User: The target is a phage virion morphogenesis protein from Gammaproteobacteria: MAGTALKFDLNQLRSLDKRLEKLGDLDREGLLEGLGAEGESQTRRRIQEEKRGPDGAAWPDWSARYAGTRHGGHSLLLGEGDLLDSIQSRVSGGRVEWGSNLVYAAIHQFGGAGVGSNIPERAYLGISSANEEDLDAVVDDWLRTQEGGL

The starting design is a 94-residue minibinder: SLFEEAFERLAEFLEEYQEATENGESPIAFLKSKGKDAFEKDPGMLYYVAAYELGLDNEDFDDEETRQLARDFISEILKKNFGKTDEEIEAILQ

Here is the predicted structure of the unmutated complex.
Amino acid sequence: MAGTALKFDLNQLRSLDKRLEKLGDLDREGLLEGLGAEGESQTRRRIQEEKRGPDGAAWPDWSARYAGTRHGGHSLLLGEGDLLDSIQSRVSGGRVEWGSNLVYAAIHQFGGAGVGSNIPERAYLGISSANEEDLDAVVDDWLRTQEGGL
Amino acid sequence: SLFEEAFERLAEFLEEYQEATENGESPIAFLKSKGKDAFEKDPGMLYYVAAYELGLDNEDFDDEETRQLARDFISEILKKNFGKTDEEIEAILQ
């Protein structure tokens, strides 16, 4: 099985641990599911709309030769839509992952320059500054439901 | 998780593959040195070899034509160099 995924572990919430200790039974699985859904959404937007890596750099354009084979329904990393459709999340063992199980997905995430291939890096997984703000908002909204439900 | 393990194996493969190509080793020779088990668990490395050998510059693998070109090339390598049947190849690249 091959795949490329970004993961989030509950221990990355260390700044929130003290607040979590003061609360009783917490819906931790609900938090992880919410984070996974946000991560999927961020990844799909990057592929469909933003066309930029998590560092804010625009993805490299197609070569002139390859671009000549494309038409108006195609865009960077969006041909048949299989990569977009493969983006999913999974919660297990106190962590959530989101990414793609497609065999070829990794070559775009990392590019081929390190192995002599001219396939450029077009990272579709990662957390930009804006992505981090939206993930933080998911955590904040979840905390309010936990605190308000006490 | 299976994602995490596959990612780590691919990263190791890419580092070793880079070193081999810098030393002039052919991609096919490199694949043989790893053995069939290496690529059967992480078939993504086969797409890196195909991209290199076919010169798939800036190509997008979300394109069926590009994927088919890579799969045909990979199939030839697996048949000729590793003795795989069509059924075994389909299982590897599913």
């Amino acid at each position: 099985m091959a795949g490329t995924a970004l993961k989030f572990d509950l221990n990355q919430l260390r700044s929130l641990d003290k607040r979590l200790e003061k609360l009783g039974d917490l819906d931790r699985e609900g938090l992880l599911e919410g984070l996974g859904a946000e991560g999927e959404s961020q990844t799909r937007r990057r592929i469909q709309e933003e066309k930029r890596g998590p560092d804010g750099a625009a993805w490299p354009d197609w070569s002139a030769r390859y671009a000549g084979t494309r038409h108006g329904g195609h865009s960077l990393l969006l041909g048949e839509g299989d990569l977009l459709d493969s983006i999913q999340s999974r919660v297990s063992g106190g962590r959530v992952e989101w990414g793609s199980n497609l065999v070829y997905a990794a070559i775009h995430q990392f590019g081929g320059a390190g192995v002599g291939s001219n396939i450029p890096e077009r990272a579709y997984l990662g957390i930009s500054s804006a992505n981090e703000e939206d993930l933080d908002a998911v955590v904040d909204d979840w905390l309010r439901t936990q605190e308000g439900g006490l | 998780s299976l994602f995490e393990e596959a990612f780590e194996r691919l990263a190791e493969f890419l580092e070793e593959y880079q070193e081999a190509t810098e030393n002039g080793e052919s991609p096919i020779a490199f694949l043989k040195s790893k053995g069939k088990d290496a690529f059967e668990k992480d078939p993504g490395m086969l797409y890196y070899v195909a991209a290199y050998e076919l010169g798939l510059d800036n190509e997008d693998f979300d394109d069926e034509e590009t994927r088919q070109l890579a799969r045909d090339f990979i199939s030839e390598i697996l048949k000729k160099n590793f003795g795989k049947t069509d059924e075994e190849i389909e299982a590897i690249l599913q």

How does it sit?

Advisor: All structures and binding outcomes here are computed, not measured. The binder's first helix lies against target Ala5, Phe110 and Val115, while its fourth covers target Val103, Tyr104 and Ile107. An acidic binder loop follows, with Asn58 against target Trp62, Phe61 against target Tyr104, Ile107 and His108, and Asp62 hydrogen-bonded to the target backbone from Gly79 to Leu83.

User: What happens with glycine in place of the binder's Gln18 and arginine in place of Tyr52?

Advisor: Predicted binding is essentially unchanged, so the start remains the current lead. Position 18 only grazes the target either way. Arg52 trades tyrosine's contact with target Gly116 for packing and a backbone hydrogen bond at target Val115, apparently an even exchange.

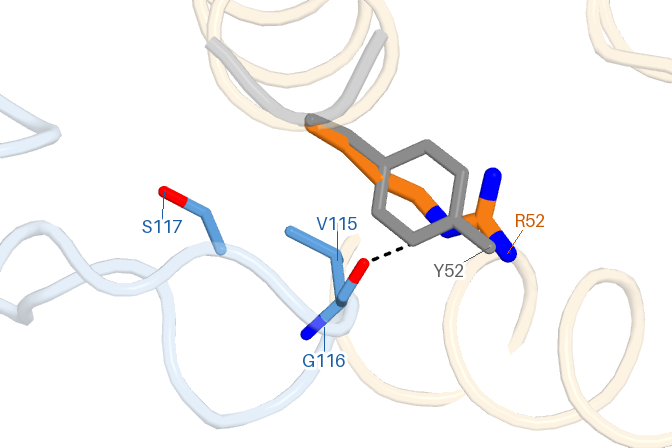
Arginine in place of Tyr52 near target Val115 and Gly116, with the old side chain gray, the new orange and the target blue. Each close-up shows one of several predicted models, with close polar atoms joined by dashes; the description keeps to bonds found in a majority of the models.

User: And leucine in place of both Phe3 and Tyr47?

Advisor: Predicted binding is much weaker, and the variant cannot be placed reliably. The original rings rest on target Ala5, Val103 and Tyr104. Leucines may cover these surfaces poorly, though either edit could be responsible.

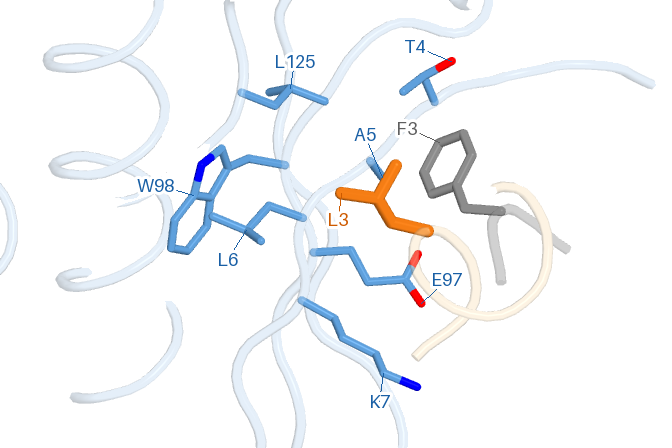
Leucine in place of Phe3, overlaid on the earlier pose near target Ala5.

User: What about methionine in place of Leu56 and tryptophan in place of Asp57?

Advisor: This is expected to be a far weaker binder, with no dependable pose. In the current lead, Leu56 skims target Ile119 and Asp57 meets target Asn118. A bulky indole may not fit there.

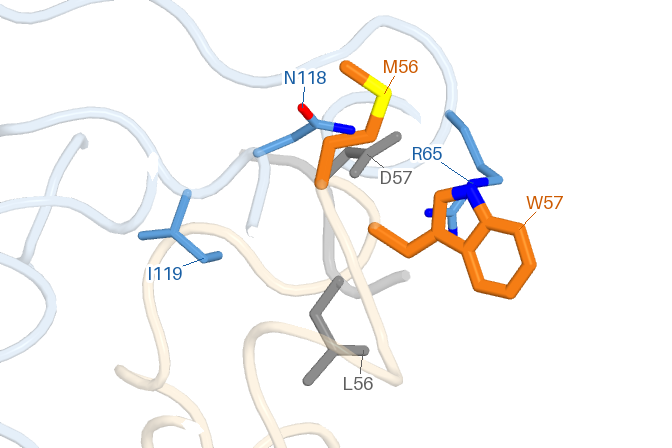
Tryptophan in place of Asp57 and methionine in place of Leu56, overlaid on the earlier pose near target Asn118 and Ile119.

User: Valine in place of Thr21, with threonine in place of Glu59?

Advisor: Predicted binding is improved, and both edits carry forward. Unlike Thr21, Val21 sits steadily on target Val115, a hydrophobic match. Thr59 gives up a salt bridge to target Arg65 but stays on target Tyr66, and its backbone bonds to target Arg122. The pose also shifts, so credit is hard to assign.

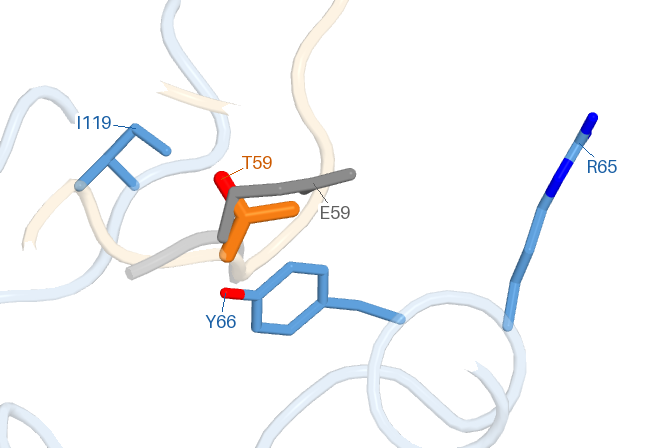
Threonine in place of Glu59 beside target Arg65 and Tyr66.

User: How about lysine in place of Asn58 and methionine in place of Asp63?

Advisor: Predicted binding is sharply reduced, leaving the pose uncertain. Asn58 hydrogen-bonds with target Asp61, Ser63, Asn118 and Arg122, while Asp63 pairs with target Arg70. Lysine probably disrupts that network by putting positive charge beside arginine, and methionine cannot form a salt bridge.

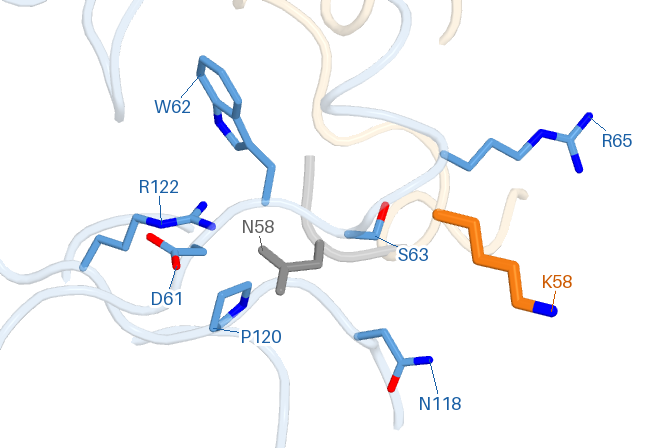
Lysine in place of Asn58, overlaid on the earlier pose near target Trp62 and Arg122.

User: Glycine in place of Asp57 and isoleucine in place of Thr59?

Advisor: The variant is expected to be a much weaker binder. Position 57 loses its backbone bond to target Ser63, although Ile59 adds contact with target Ile119. Glycine may loosen the loop, and some contacts near the binder's N-terminus also disappear.

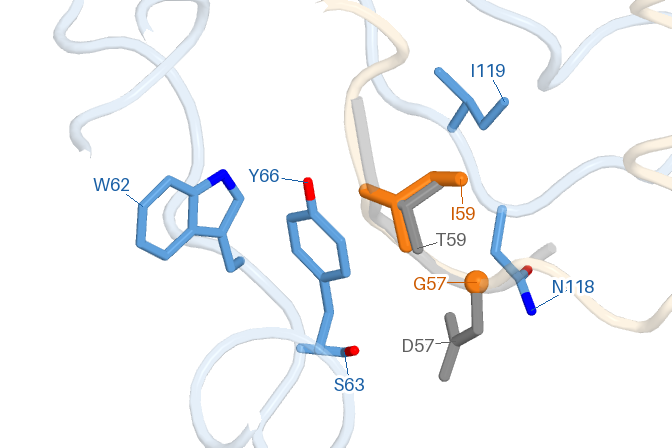
Isoleucine in place of Thr59 and glycine in place of Asp57 near target Ser63, Tyr66 and Ile119.

User: What of tyrosine in place of Phe3 and leucine in place of Glu64?

Advisor: Predicted binding is stronger, making this the current lead. The ring at position 3 moves from the patch around target Phe8 to target Ala5, Glu97 and Asn101, hydrogen-bonding to the last. Leu64 rests against target Glu80, where glutamate puts like charges together. Relieving that repulsion plausibly helps, but neither edit is tested alone.

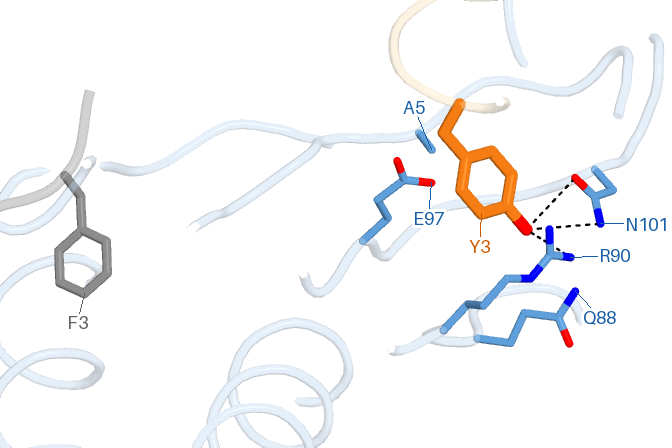
Tyrosine in place of Phe3 near target Glu97 and Asn101, with the old binder overlaid on the new pose.

User: Methionine in place of Phe7, plus phenylalanine in place of Tyr48?

Advisor: Predicted binding is reduced. Met7 keeps target Phe110 but loses target Thr4, while Phe48 adds target Ala106 and Gly112 to its contact with Ile107. The added packing may not offset losing a ring at position 7 or a hydroxyl at 48.

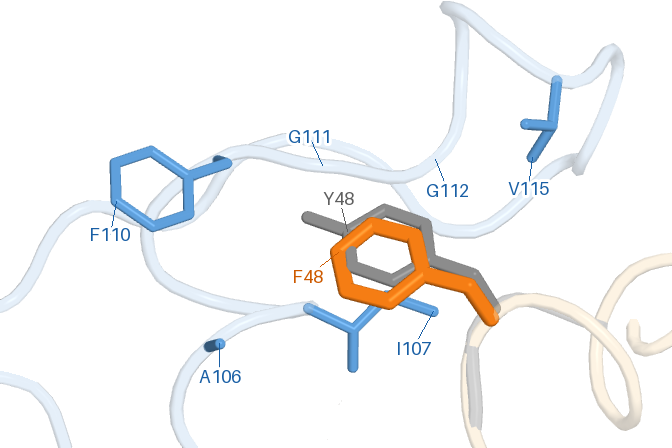
Phenylalanine in place of Tyr48 beside target Ala106, Ile107 and Gly112.

User: Aspartate in place of Glu4 and isoleucine in place of Phe61?

Advisor: Predicted binding is far weaker. The shorter Asp4 loses the salt bridge to target Lys7. Ile61 still meets target Tyr104 but no longer packs against target Ile107 and His108, suggesting that this site needs a broad ring.

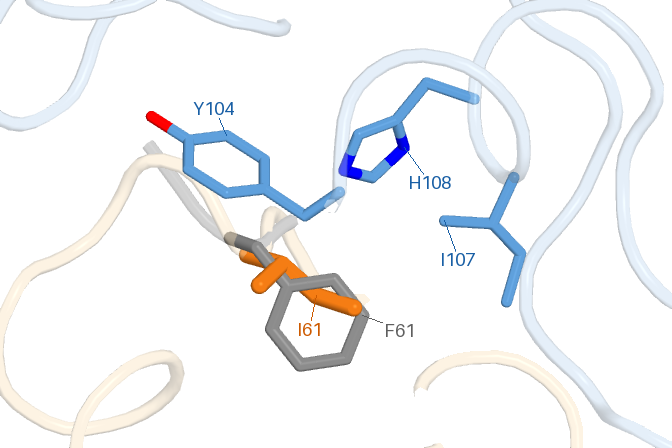
Isoleucine in place of Phe61 among target Tyr104, Ile107 and His108.

User: And glutamine in place of Glu4 with aspartate in place of Tyr48?

Advisor: This pair is expected to make a much weaker binder. Neutral Gln4 lets go of target Lys7. Asp48 still touches target Ile107, but a charge against that hydrophobic side chain is probably costly.

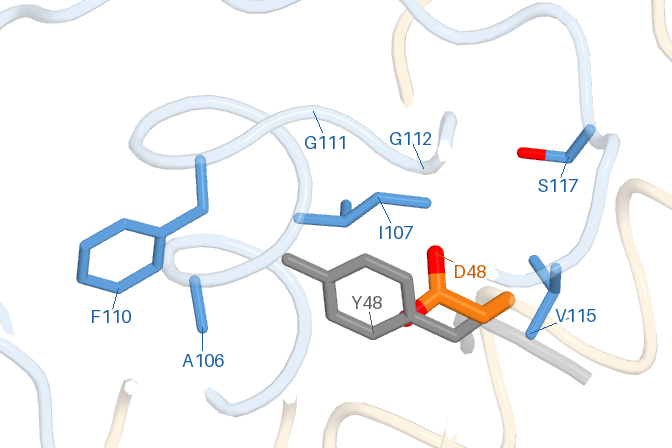
Aspartate in place of Tyr48 near target Ile107 and Phe110.

User: Valine in place of Leu10, with phenylalanine in place of Tyr48?

Advisor: Predicted binding is about the same, so neither edit is kept. Leu10 only brushes target Ala106, whereas Val10 settles against it and target Phe110. Phe48 again broadens its packing, but the salt bridge from Glu4 to target Lys7 disappears, perhaps cancelling the gains.

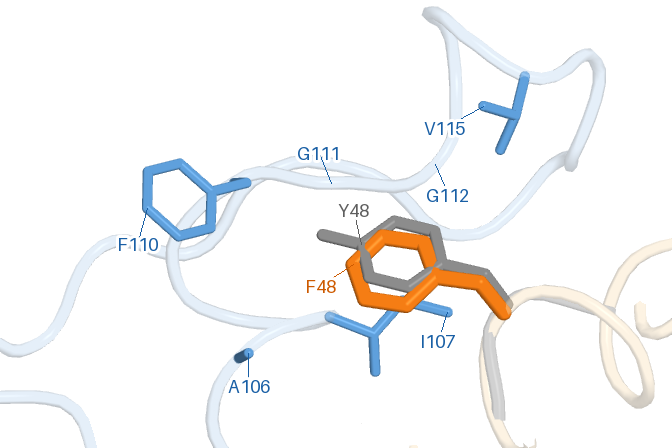
Phenylalanine in place of Tyr48 near target Ala106, Ile107 and Phe110.

User: What about aspartate in place of Ser1 and glutamate in place of Thr59?

Advisor: Predicted binding is weaker. Asp1 loses serine's hydrogen bond to target Glu97, which might repel it. Glu59 regains the salt bridge to target Arg65 but drops the backbone bond to target Arg122, so an added charge pair is no guarantee.

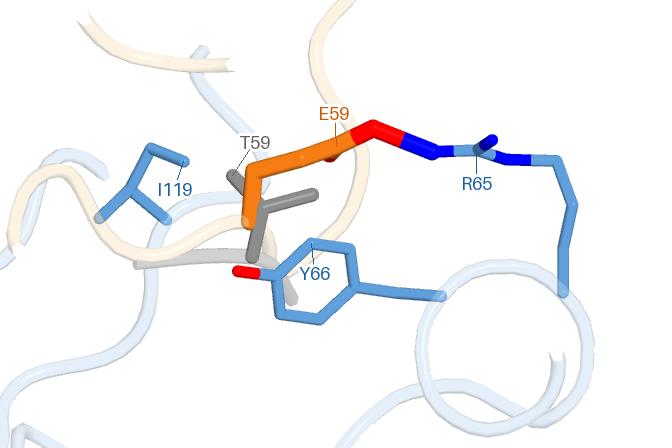
Glutamate in place of Thr59 beside target Arg65 and Tyr66.

User: Methionine in place of Tyr48 and threonine in place of Asp57?

Advisor: Predicted binding is greatly reduced. Both positions keep their partners, target Ile107 and Ser63 respectively, while the first helix loses target Lys7 and Thr4. These contacts do not readily explain so large a drop.

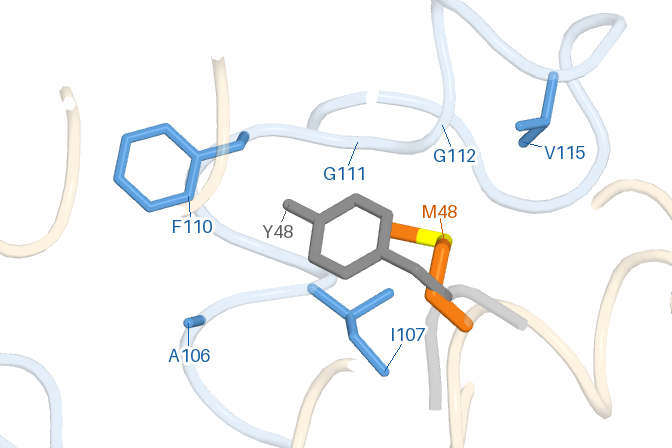
Methionine in place of Tyr48 beside target Ala106 and Ile107.

User: Lysine in place of Pro43 and phenylalanine in place of Leu56?

Advisor: Predicted binding is practically unchanged, and the current lead stays. Lys43 keeps target Val103 while losing target Ala2. Phe56, like leucine, hardly reaches target Asn118 and Ile119, so both positions seem peripheral.

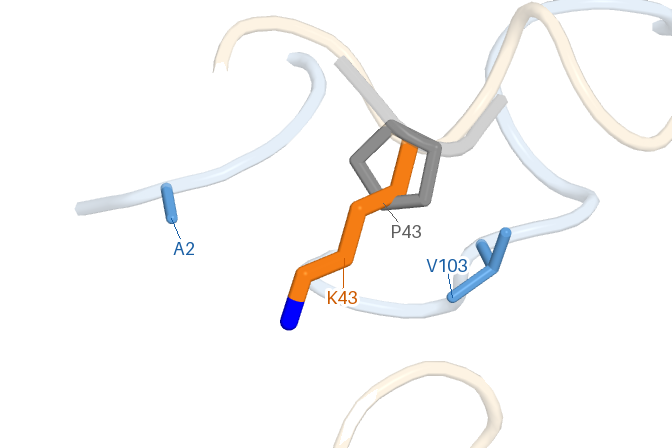
Lysine in place of Pro43 near target Ala2 and Val103.

User: How about valine in place of Leu10 and serine in place of Gly44?

Advisor: This is expected to be a stronger binder and becomes the current lead. Val10 again gains packing against target Ala106 and Phe110. Ser44 lightly touches target Ala2 and Ala106 as well as Val103, glycine's only neighbor. A snugger fit is plausible, though neither edit is isolated.

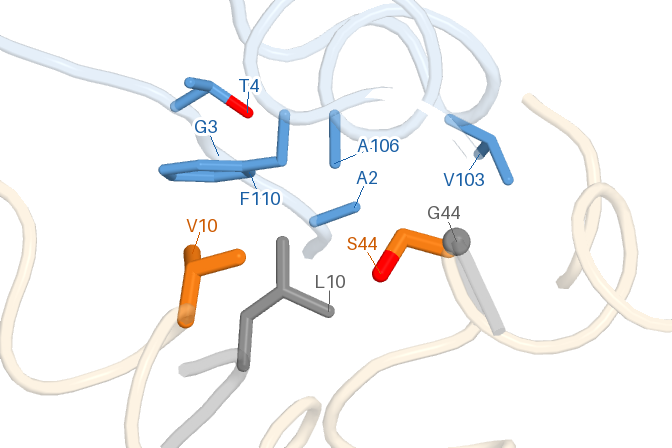
Valine in place of Leu10 and serine in place of Gly44 near target Val103, Ala106 and Phe110.

User: Phenylalanine in place of Tyr3 and isoleucine in place of Ser44?

Advisor: Predicted binding is reduced. In the current lead, Tyr3 now lies on target Phe8, Ile127, Glu132 and Leu135; Phe3 swaps the last two for target Leu6 and Trp98. Ile44 presses on target Tyr104, Ala106 and Ile107, possibly crowding binder Tyr48, whose hydrogen bond moves from target Ala106 to Gly111.

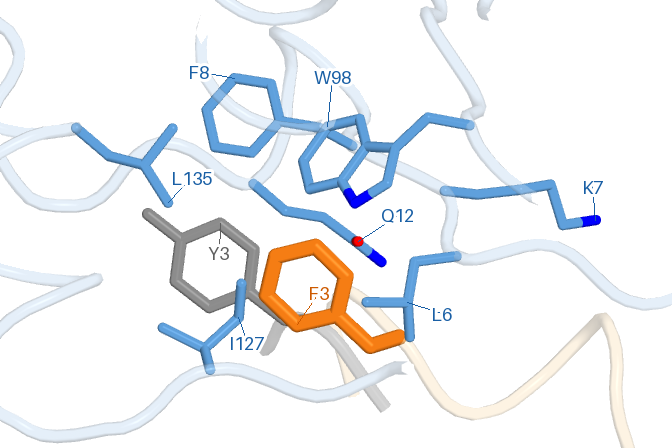
Phenylalanine in place of Tyr3 near target Leu6, Phe8, Trp98 and Ile127.

User: Glutamate in place of Ala6 and proline in place of Thr59?

Advisor: This variant is expected to be a weaker binder. Glu6 exchanges packing on target Lys7 for a bond to the backbone of target Ala5, and binder Tyr3 loses much of its patch. Pro59 leaves target Tyr66 for Ile119 and may constrain the loop awkwardly.

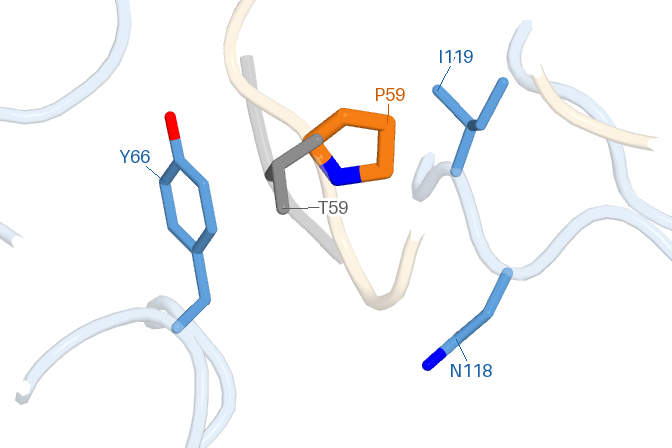
Proline in place of Thr59 near target Tyr66 and Ile119.

User: And phenylalanine in place of Asp57 with lysine in place of Asn58?

Advisor: Predicted binding is much weaker, and no trustworthy pose emerges. The original pair hydrogen-bonds with target Ser63 and Asn118, and Asn58 also with target Asp61 and Arg122. Larger side chains probably cannot reproduce that close polar fit.

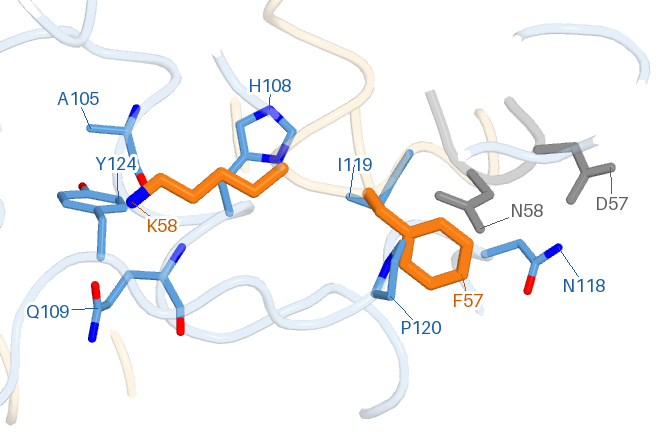
Lysine in place of Asn58 and phenylalanine in place of Asp57, overlaid on the earlier pose near target Asn118 and Pro120.

User: Which design comes out best overall?

Advisor: The one carrying Tyr3, Val10, Val21, Ser44, Thr59 and Leu64. Its predicted binding is far stronger than the start's, and its interface is modelled with confidence: SLYEEAFERVAEFLEEYQEAVENGESPIAFLKSKGKDAFEKDPSMLYYVAAYELGLDNTDFDDLETRQLARDFISEILKKNFGKTDEEIEAILQ

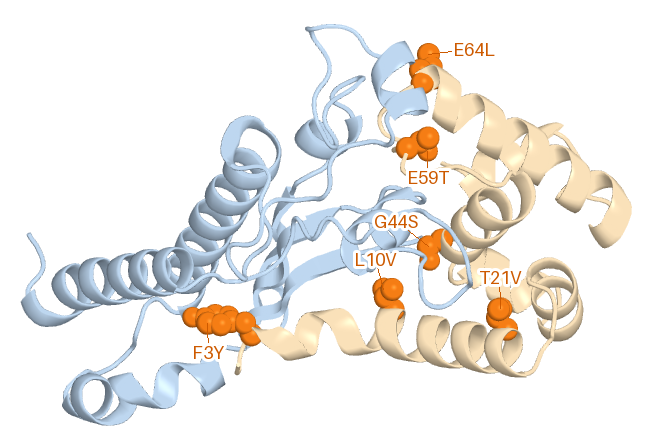
The final complex, with the target pale blue, the binder pale orange and the side chains changed from the start as orange spheres.

User: So what does this target want from a binder?

Advisor: The predictions favor a closely fitted polar loop flanked by hydrophobic helices. In the binder's loop, that means short hydrogen-bonding residues at 57 and 58, threonine at 59 against target Tyr66, and an aromatic ring at 61. Binder Asp63 pairs with target Arg70, while Asp62 grips the target backbone and Arg67 pairs with target Asp82, though no edit tests those two.

On the helices, they favor aromatics at 3, 7, 47 and 48, valines at 10 and 21 facing target Phe110 and Val115, a small residue at 44, and an uncharged one at 64 beside target Glu80. Because the edits come in pairs, each preference is an inference. The predictions argue against bulk or glycine at 57, lysine at 58, proline at 59, charge at 48, and trading the interface rings for aliphatic side chains.